Designing a minibinder against a Campylobacterales DUF4180 domain-containing protein

Target sequence (possibly one domain of the protein): MKELSATDLKFAFEQDIRMALYTLDRYNIEANLALVACDDYDIDKAHLMESVRQSDVIKKVNDHYIAVLFTFVDHIGAGRALEKLVNLYEEFHLKGSLIILKKGETVEEVCDRLLKANHIIHQDPNTKIFNEFEYASTL

Starting 68-residue minibinder: NKELEILAAKLKVAIKEYEIGMEAKTGPKAGLFAERNPPALIKKLKKALKQVKKDYKELKRAMKKANQ

Backbone model:
């Protein structure tokens, strides 16, 4: 498992997360943040561009992690989009984690939740996708 | 200000992408992002865009008044 820190996420995505949280709070527009991991290879976001909209934000966080902010979509739609992404590039053995942004959260809280989700998905070698909503519902 | 302009532009693009995906029956864009496109979402995005445009106009008026 390759290391990922809250500082790495903030450096890449802080302004995008702040905008998404503002938009959720003021205009009630949902946003979902995903982390795509490739432990075995240095991934290139260009391979993933076909599965994102112009309104989505996709950024490389480090050699083994790409983050995707799915805007203007509900959590179910974002989960399906992440599943498509992971399955389309099956040769890279991608793992994906998805969280839904919540009103009143800070950037730090969003990053911490995403890192926890990423840690959980790496605990199970047989699971490719962790969806925070589905996980919370089973507890 | 500039953040509201960016949000409005992103909303317009997202709405257009949803509408193209819903209306296309054949061709390379048929079902584009179908996994993300519930019909109710388009209505919600259009409502949000209307409010964003309203807020932007109000901000511009307030800035203009302050400069007088």
């Amino acid at each position: 498992m390759k290391e990922l820190s809250a500082t790495d996420l903030k450096f890449a995505f802080e302004q995008d997360i702040r905008m998404a949280l503002y938009t959720l709070d003021r205009y009630n527009i949902e946003a979902n943040l995903a982390l795509v991991a490739c432990d075995d290879y240095d991934i290139d976001k260009a391979h993933l561009m076909e599965s994102v909209r112009q309104s989505d934000v996709i950024k490389k966080v480090n050699d083994h992690y790409i983050a995707v902010l799915f805007t203007f979509v509900d959590h179910i739609g974002a989960g399906r989009a992440l599943e498509k992404l992971v399955n389309l590039y099956e040769e890279f053995h991608l793992k994906g984690s998805l969280i839904i942004l919540k009103k009143g959260e800070t950037v730090e809280e969003v990053c911490d939740r995403l890192l926890k989700a990423n840690h959980i998905i790496h605990q199970d070698p047989n699971t490719k996708i962790f969806n925070e909503f589905e996980y919370a519902s089973t507890l | 200000n500039k953040e509201l302009e960016i949000l409005a532009a992103k909303l317009k693009v997202a709405i257009k992408e949803y509408e193209i995906g819903m209306e296309a029956k054949t061709g390379p864009k048929a079902g584009l992002f179908a996994e993300r496109n519930p019909p109710a979402l388009i209505k919600k995005l259009k409502k949000a865009l209307k409010q964003v445009k309203k807020d932007y106009k109000e901000l511009k008026r307030a800035m203009k008044k302050a400069n007088q």

The site on this DUF4180 protein combined a largely hydrophobic patch (Met19, Thr23, Tyr27, Ile29 and Phe72) with a polar loop running from Arg53 to Asp56. The binder's first and third helices covered the patch, while its second helix lay against the loop. Every structure and binding effect here is a prediction from evaluating computer-built interfaces, not a measurement. All mutations were in the binder.

1. K10L, E17N, E35H and A48M together weakened the modelled interaction. Originally, binder Lys10 and Ala48 rested on target Phe72 and Ile29, Glu17 hydrogen-bonded to the backbone of target Gln54, and Glu35 paired with target Lys84. The candidate could not be placed reliably, so lost polar contacts and crowding by the larger methionine are only possible explanations.

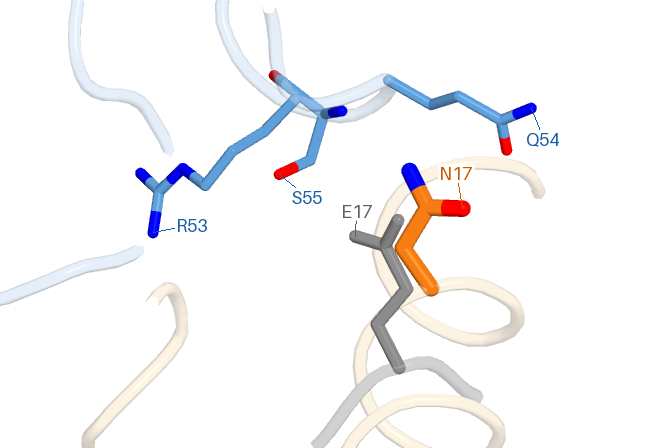
E17N near target Arg53, Gln54 and Ser55, with the old side chain gray, the new one orange and target residues blue. These views use one predicted model apiece and draw its polar contacts as dashes; the description keeps to bonds found in a majority of the models.

2. Y18F left the modelled interaction about the same. Binder Tyr18, in the first helix, had hydrogen-bonded to target Arg53 and the Phe72 backbone. Without the hydroxyl, the ring packed against target Arg53, Phe72 and Val73, perhaps offsetting those bonds and the loss of binder Glu35's salt bridge. The mutation was not kept.

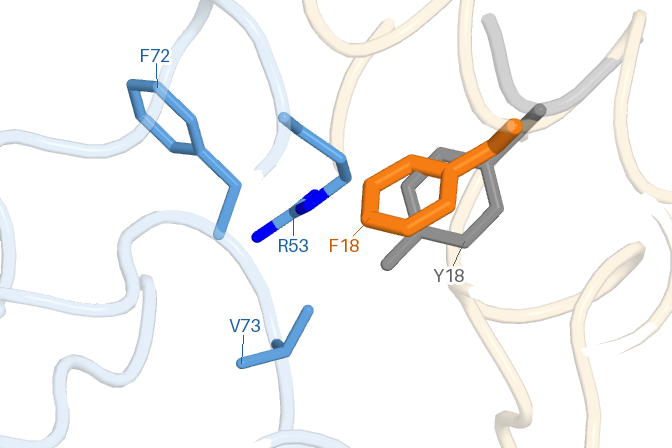
Y18F beside target Arg53, Phe72 and Val73.

3. K44S made no real difference to the prediction. In the third helix, binder Lys44 had reached the backbone of target Asn28, whereas the short serine found no lasting partner. That hydrogen bond seemed to contribute little.

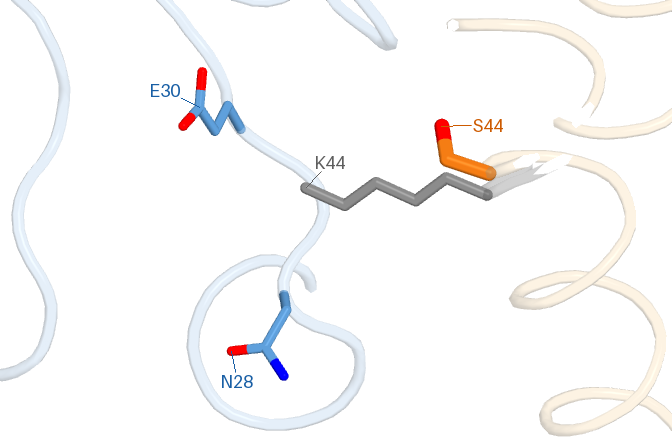
K44S with target Asn28 and Glu30.

4. With L7F, E17T, Y18S and D55S, the modelled interaction got weaker. Binder Leu7 had nestled among target Met19, Thr23, Tyr27 and Phe72, and the other three residues had all supplied hydrogen bonds. Shortening those three may have put their partners out of reach, but there was no dependable model of the complex to check.

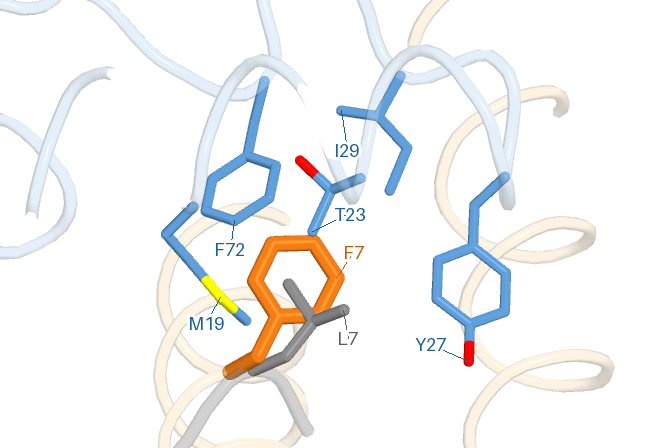
L7F among target Met19, Thr23, Tyr27, Ile29 and Phe72.

5. E35W had little effect on predicted binding. Binder Glu35, in the second helix, had contacted target Arg80 and Lys84, while tryptophan only grazed target Arg53. Binder Arg36 also lost its salt bridge to target Asp56, though a new hydrogen bond from binder Glu17 to target Ser55 may have compensated. The starting design remained the best design so far.

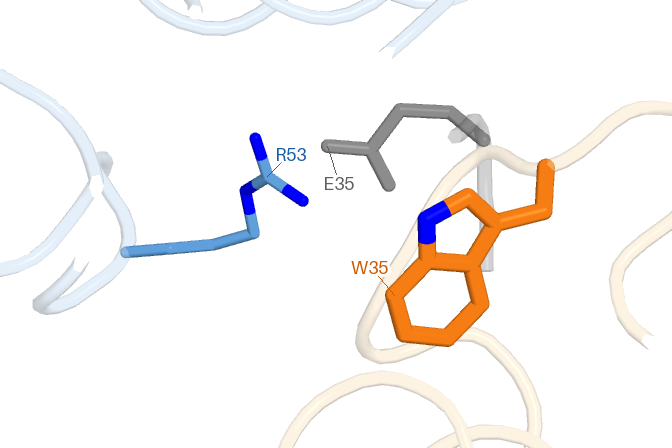
E35W near target Arg53, with the old binder laid onto the new pose.

6. K25M strengthened the modelled interaction and was carried forward. Binder Lys25, in the first helix, had made no stable contact, and methionine only brushed target Arg53 and Phe72. However, the binder shifted: its Lys10 gained packing against target Met19 and Tyr22, and its Tyr18 against target Thr23, while its Leu4 and Leu7 lost contacts. The benefit may have come from this reseating, or from removing a positive charge near target Arg53.

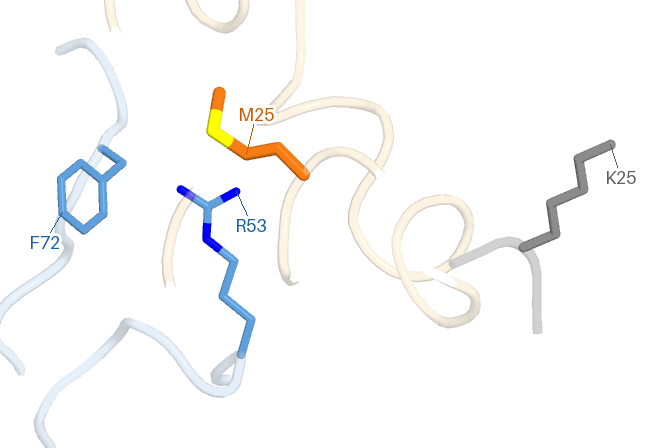
K25M near target Arg53 and Phe72, with the old binder superimposed on the new pose.

7. E35S, R36E, A48I and D55E made the modelled interaction much weaker. In the best design so far, second-helix Arg36 formed a salt bridge with target Asp56, hydrogen-bonded to the target's Ser51 backbone and lay against its Arg53, Phe70, Val73 and Ala81. Glutamate there would probably repel target Asp56. Still, the binding mode was uncertain, and the third-helix mutations could also have disturbed contacts with target Arg26, Tyr27 and Ile29.

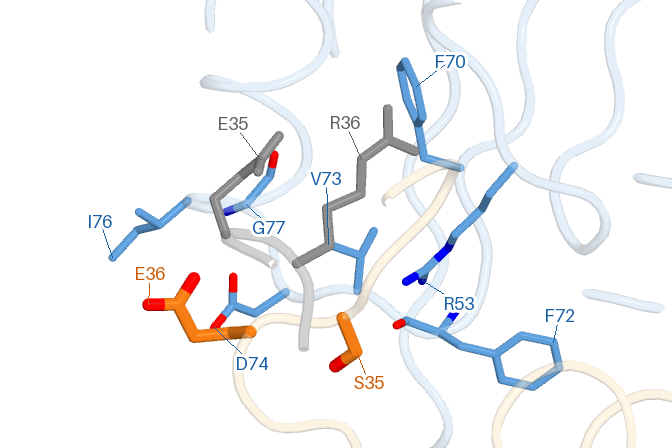
R36E and E35S laid onto the earlier pose, with target Arg53, Phe70, Phe72 and Val73 among the residues drawn.

8. E17I, G21H, R36Y and N37R weakened predicted binding sharply. Tyrosine could not reproduce binder Arg36's salt bridge, and binder Asn37, a loop residue that had hydrogen-bonded to target Arg53, now carried the same charge as that partner. Either could have hurt, though no trustworthy arrangement emerged and none of the four mutations was isolated.

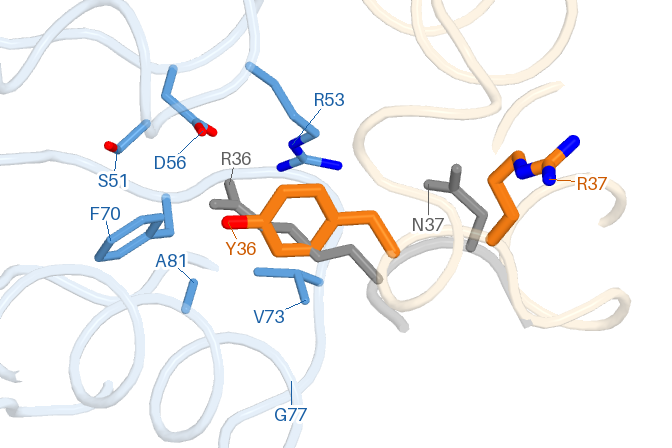
R36Y and N37R near target Ser51, Arg53, Asp56 and their neighbors.

9. Y18F, now alongside Met25, made the modelled interaction much stronger and was kept. In the shifted binder, Tyr18 sat against target Thr23, Tyr27 and Phe72 without its earlier hydrogen bonds. Phenylalanine retained that packing and added target Ile29. Burying an unpaired hydroxyl is costly, which would explain why removing it helped here but was neutral in candidate 2, where the tyrosine had bonds to lose.

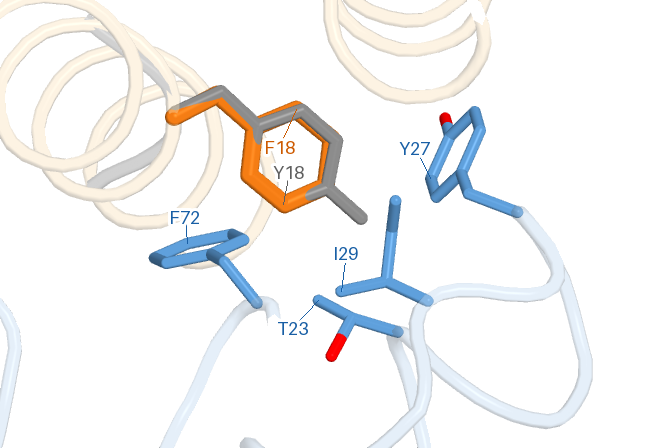
Y18F among target Thr23, Tyr27, Ile29 and Phe72.

10. L7D, K16E, E17L and L32E gave a stronger modelled interaction, and all four were carried forward. Binder Leu7 had only skimmed target Tyr22, whereas aspartate hydrogen-bonded to it and formed a salt bridge with target Arg26. At binder position 17, leucine turned a marginal contact with target Met19 into hydrophobic packing. Binder positions 16 and 32 had no steady partners before or after, so the other two mutations are the likelier contributors, although neither was tested alone.

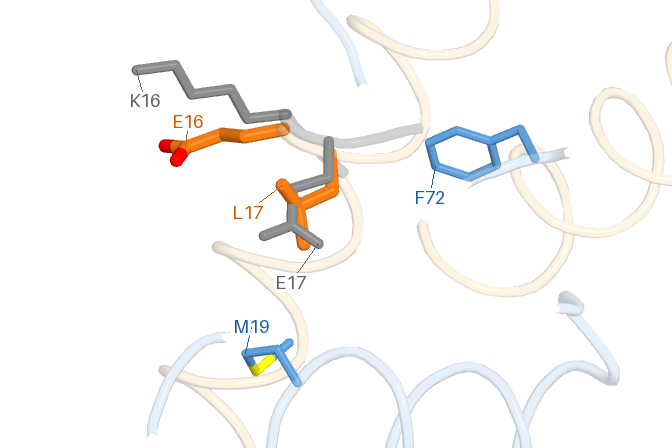
E17L and K16E with target Met19 and Phe72.

11. Predicted binding became far weaker with L11W, L17P, R36Y and D55I. The complex could not be modelled with confidence, and each mutation was a plausible cause. Tryptophan could have crowded target Tyr22 and Tyr27, where binder Leu11 had fitted, and proline could have distorted the first helix. The other two removed the charges that paired with target Asp56 and Arg26.

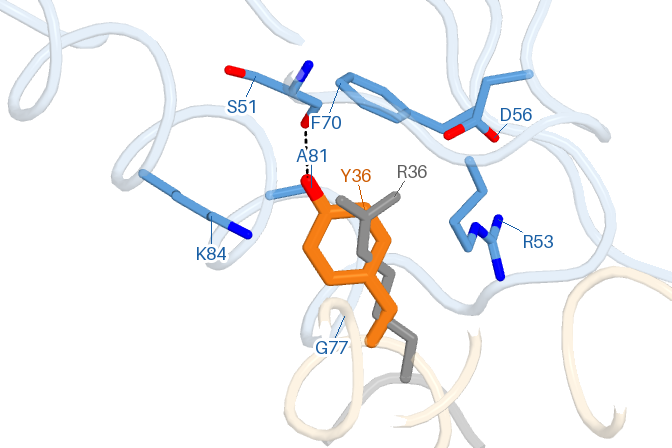
R36Y with target residues including Ser51, Arg53, Asp56 and Phe70.

12. L59T left predicted binding essentially unchanged and was not adopted. Neither side chain at this third-helix position made a lasting contact with the target.

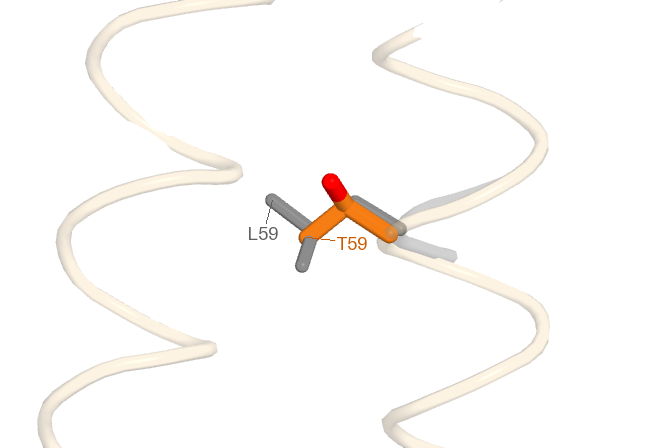
L59T, with no target residue close enough to draw.

13. After K10E, the modelled interaction stayed level. Glutamate preserved the packing against target Tyr22 and added a salt bridge to target Arg18, while binder Leu41 picked up target Phe72. Surface ion pairs often barely repay the cost of shedding water, which may have applied here. The binder kept Lys10.

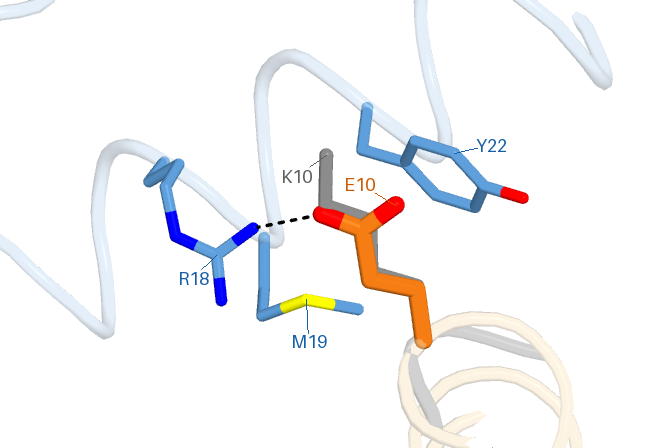
K10E beside target Arg18, Met19 and Tyr22.

14. E23L was roughly neutral in the model and was set aside. Leucine at this first-helix position lay against target Gln54, which glutamate had hardly reached, but covering a polar residue presumably offered little hydrophobic benefit.

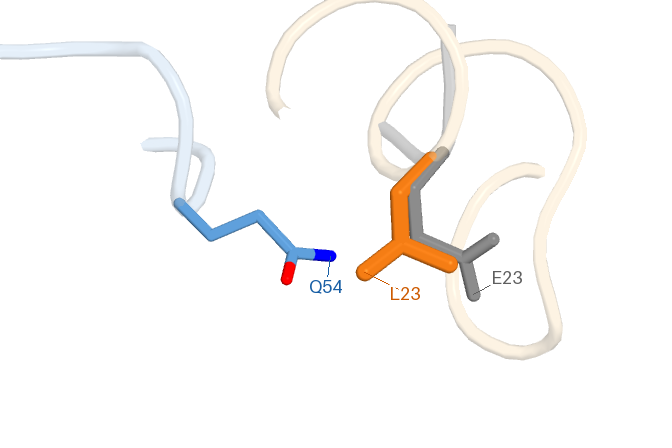
E23L next to target Gln54.

15. I20L, G21V, R36Q and V52N greatly weakened the modelled interaction. Binder Gln36 still lay against target Arg53, Val73 and Ala81, but lacked arginine's bonds to target Asp56 and Ser51. Binder Leu20 kept the old contacts, Val21 packed against target Ser55 and Phe72, and Asn52 added a hydrogen bond to target Tyr27, while binder Leu17 lost target Met19. Losing the arginine's polar contacts is a likely cause, though not an isolated one.

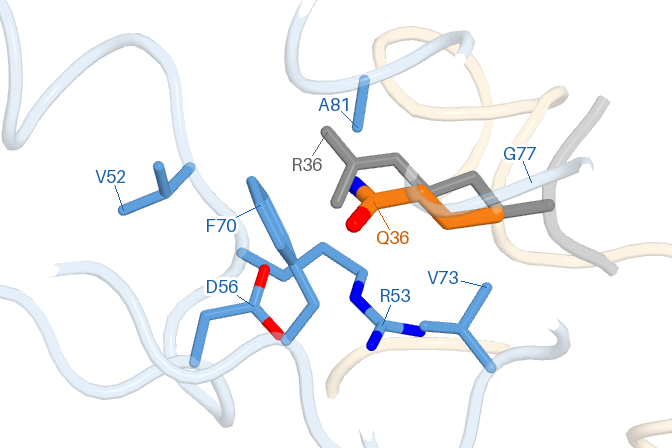
R36Q with target residues including Arg53, Asp56, Val73 and Ala81.

16. E35Q produced no appreciable change in predicted binding and was not retained. By now binder Glu35 had no regular partner, and glutamine made only glancing contact with target Arg80. As with E35W, the position seemed tolerant.

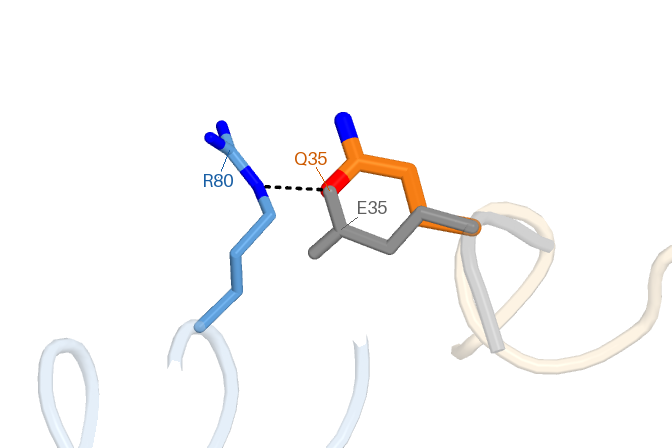
E35Q near target Arg80.

17. The modelled interaction got weaker with I20Q, G21L, M25I and N37D. Binder Asp37 gained a salt bridge to target Arg53, and binder Leu21 and Ile25 both settled against target Phe72. However, binder position 20 lost its packing on target Gln54 and Ser55, and binder Leu17, Phe18 and Ala24 lost target Met19, Phe72 and Arg53, respectively. Bulk in place of glycine may have wedged the first helix away.

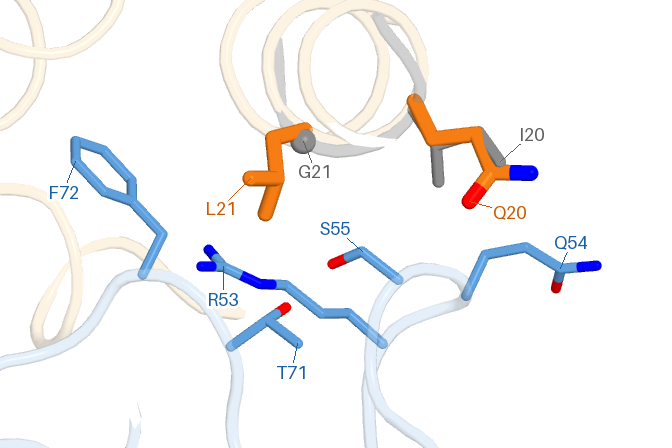
G21L and I20Q near target Arg53, Gln54, Ser55, Thr71 and Phe72.

The best design overall was candidate 10, carrying L7D, K16E, E17L, Y18F, K25M and L32E. Its interface was confidently modelled, and its predicted interaction was much stronger than the starting design's.

Final sequence: NKELEIDAAKLKVAIELFEIGMEAMTGPKAGEFAERNPPALIKKLKKALKQVKKDYKELKRAMKKANQ

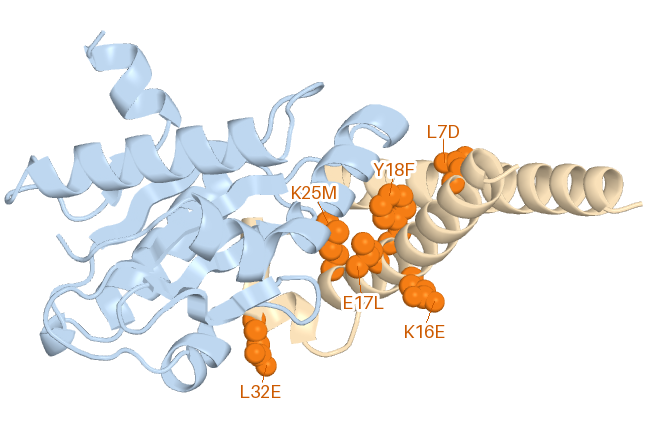
The final complex, with the target pale blue, the binder pale orange and side chains that differ from the start as orange spheres.

For this target, the predictions favored a hydrophobic center with charged partners at its edges. In the shifted pose that came with binder Met25, the clearest preference was phenylalanine over tyrosine at position 18, facing target Thr23, Tyr27, Ile29 and Phe72. The binder's Leu11, Val13, Leu17, Leu45, Ala48 and Val52 covered the surrounding patch, while its Ile20, Ala24 and Phe33 lay along the polar loop.

At the edges, the favored design set binder Asp7 and Asp55 against target Arg26, and binder Arg36 against target Asp56 and the Ser51 backbone. Every candidate that replaced Arg36 was predicted to bind far more weakly, although each carried other mutations too. The models therefore argued for keeping it and, more tentatively, for avoiding bulk at binder position 21 and proline in the first helix. Single changes at binder positions 10, 23, 35, 44 and 59 mattered little, even when they added a contact.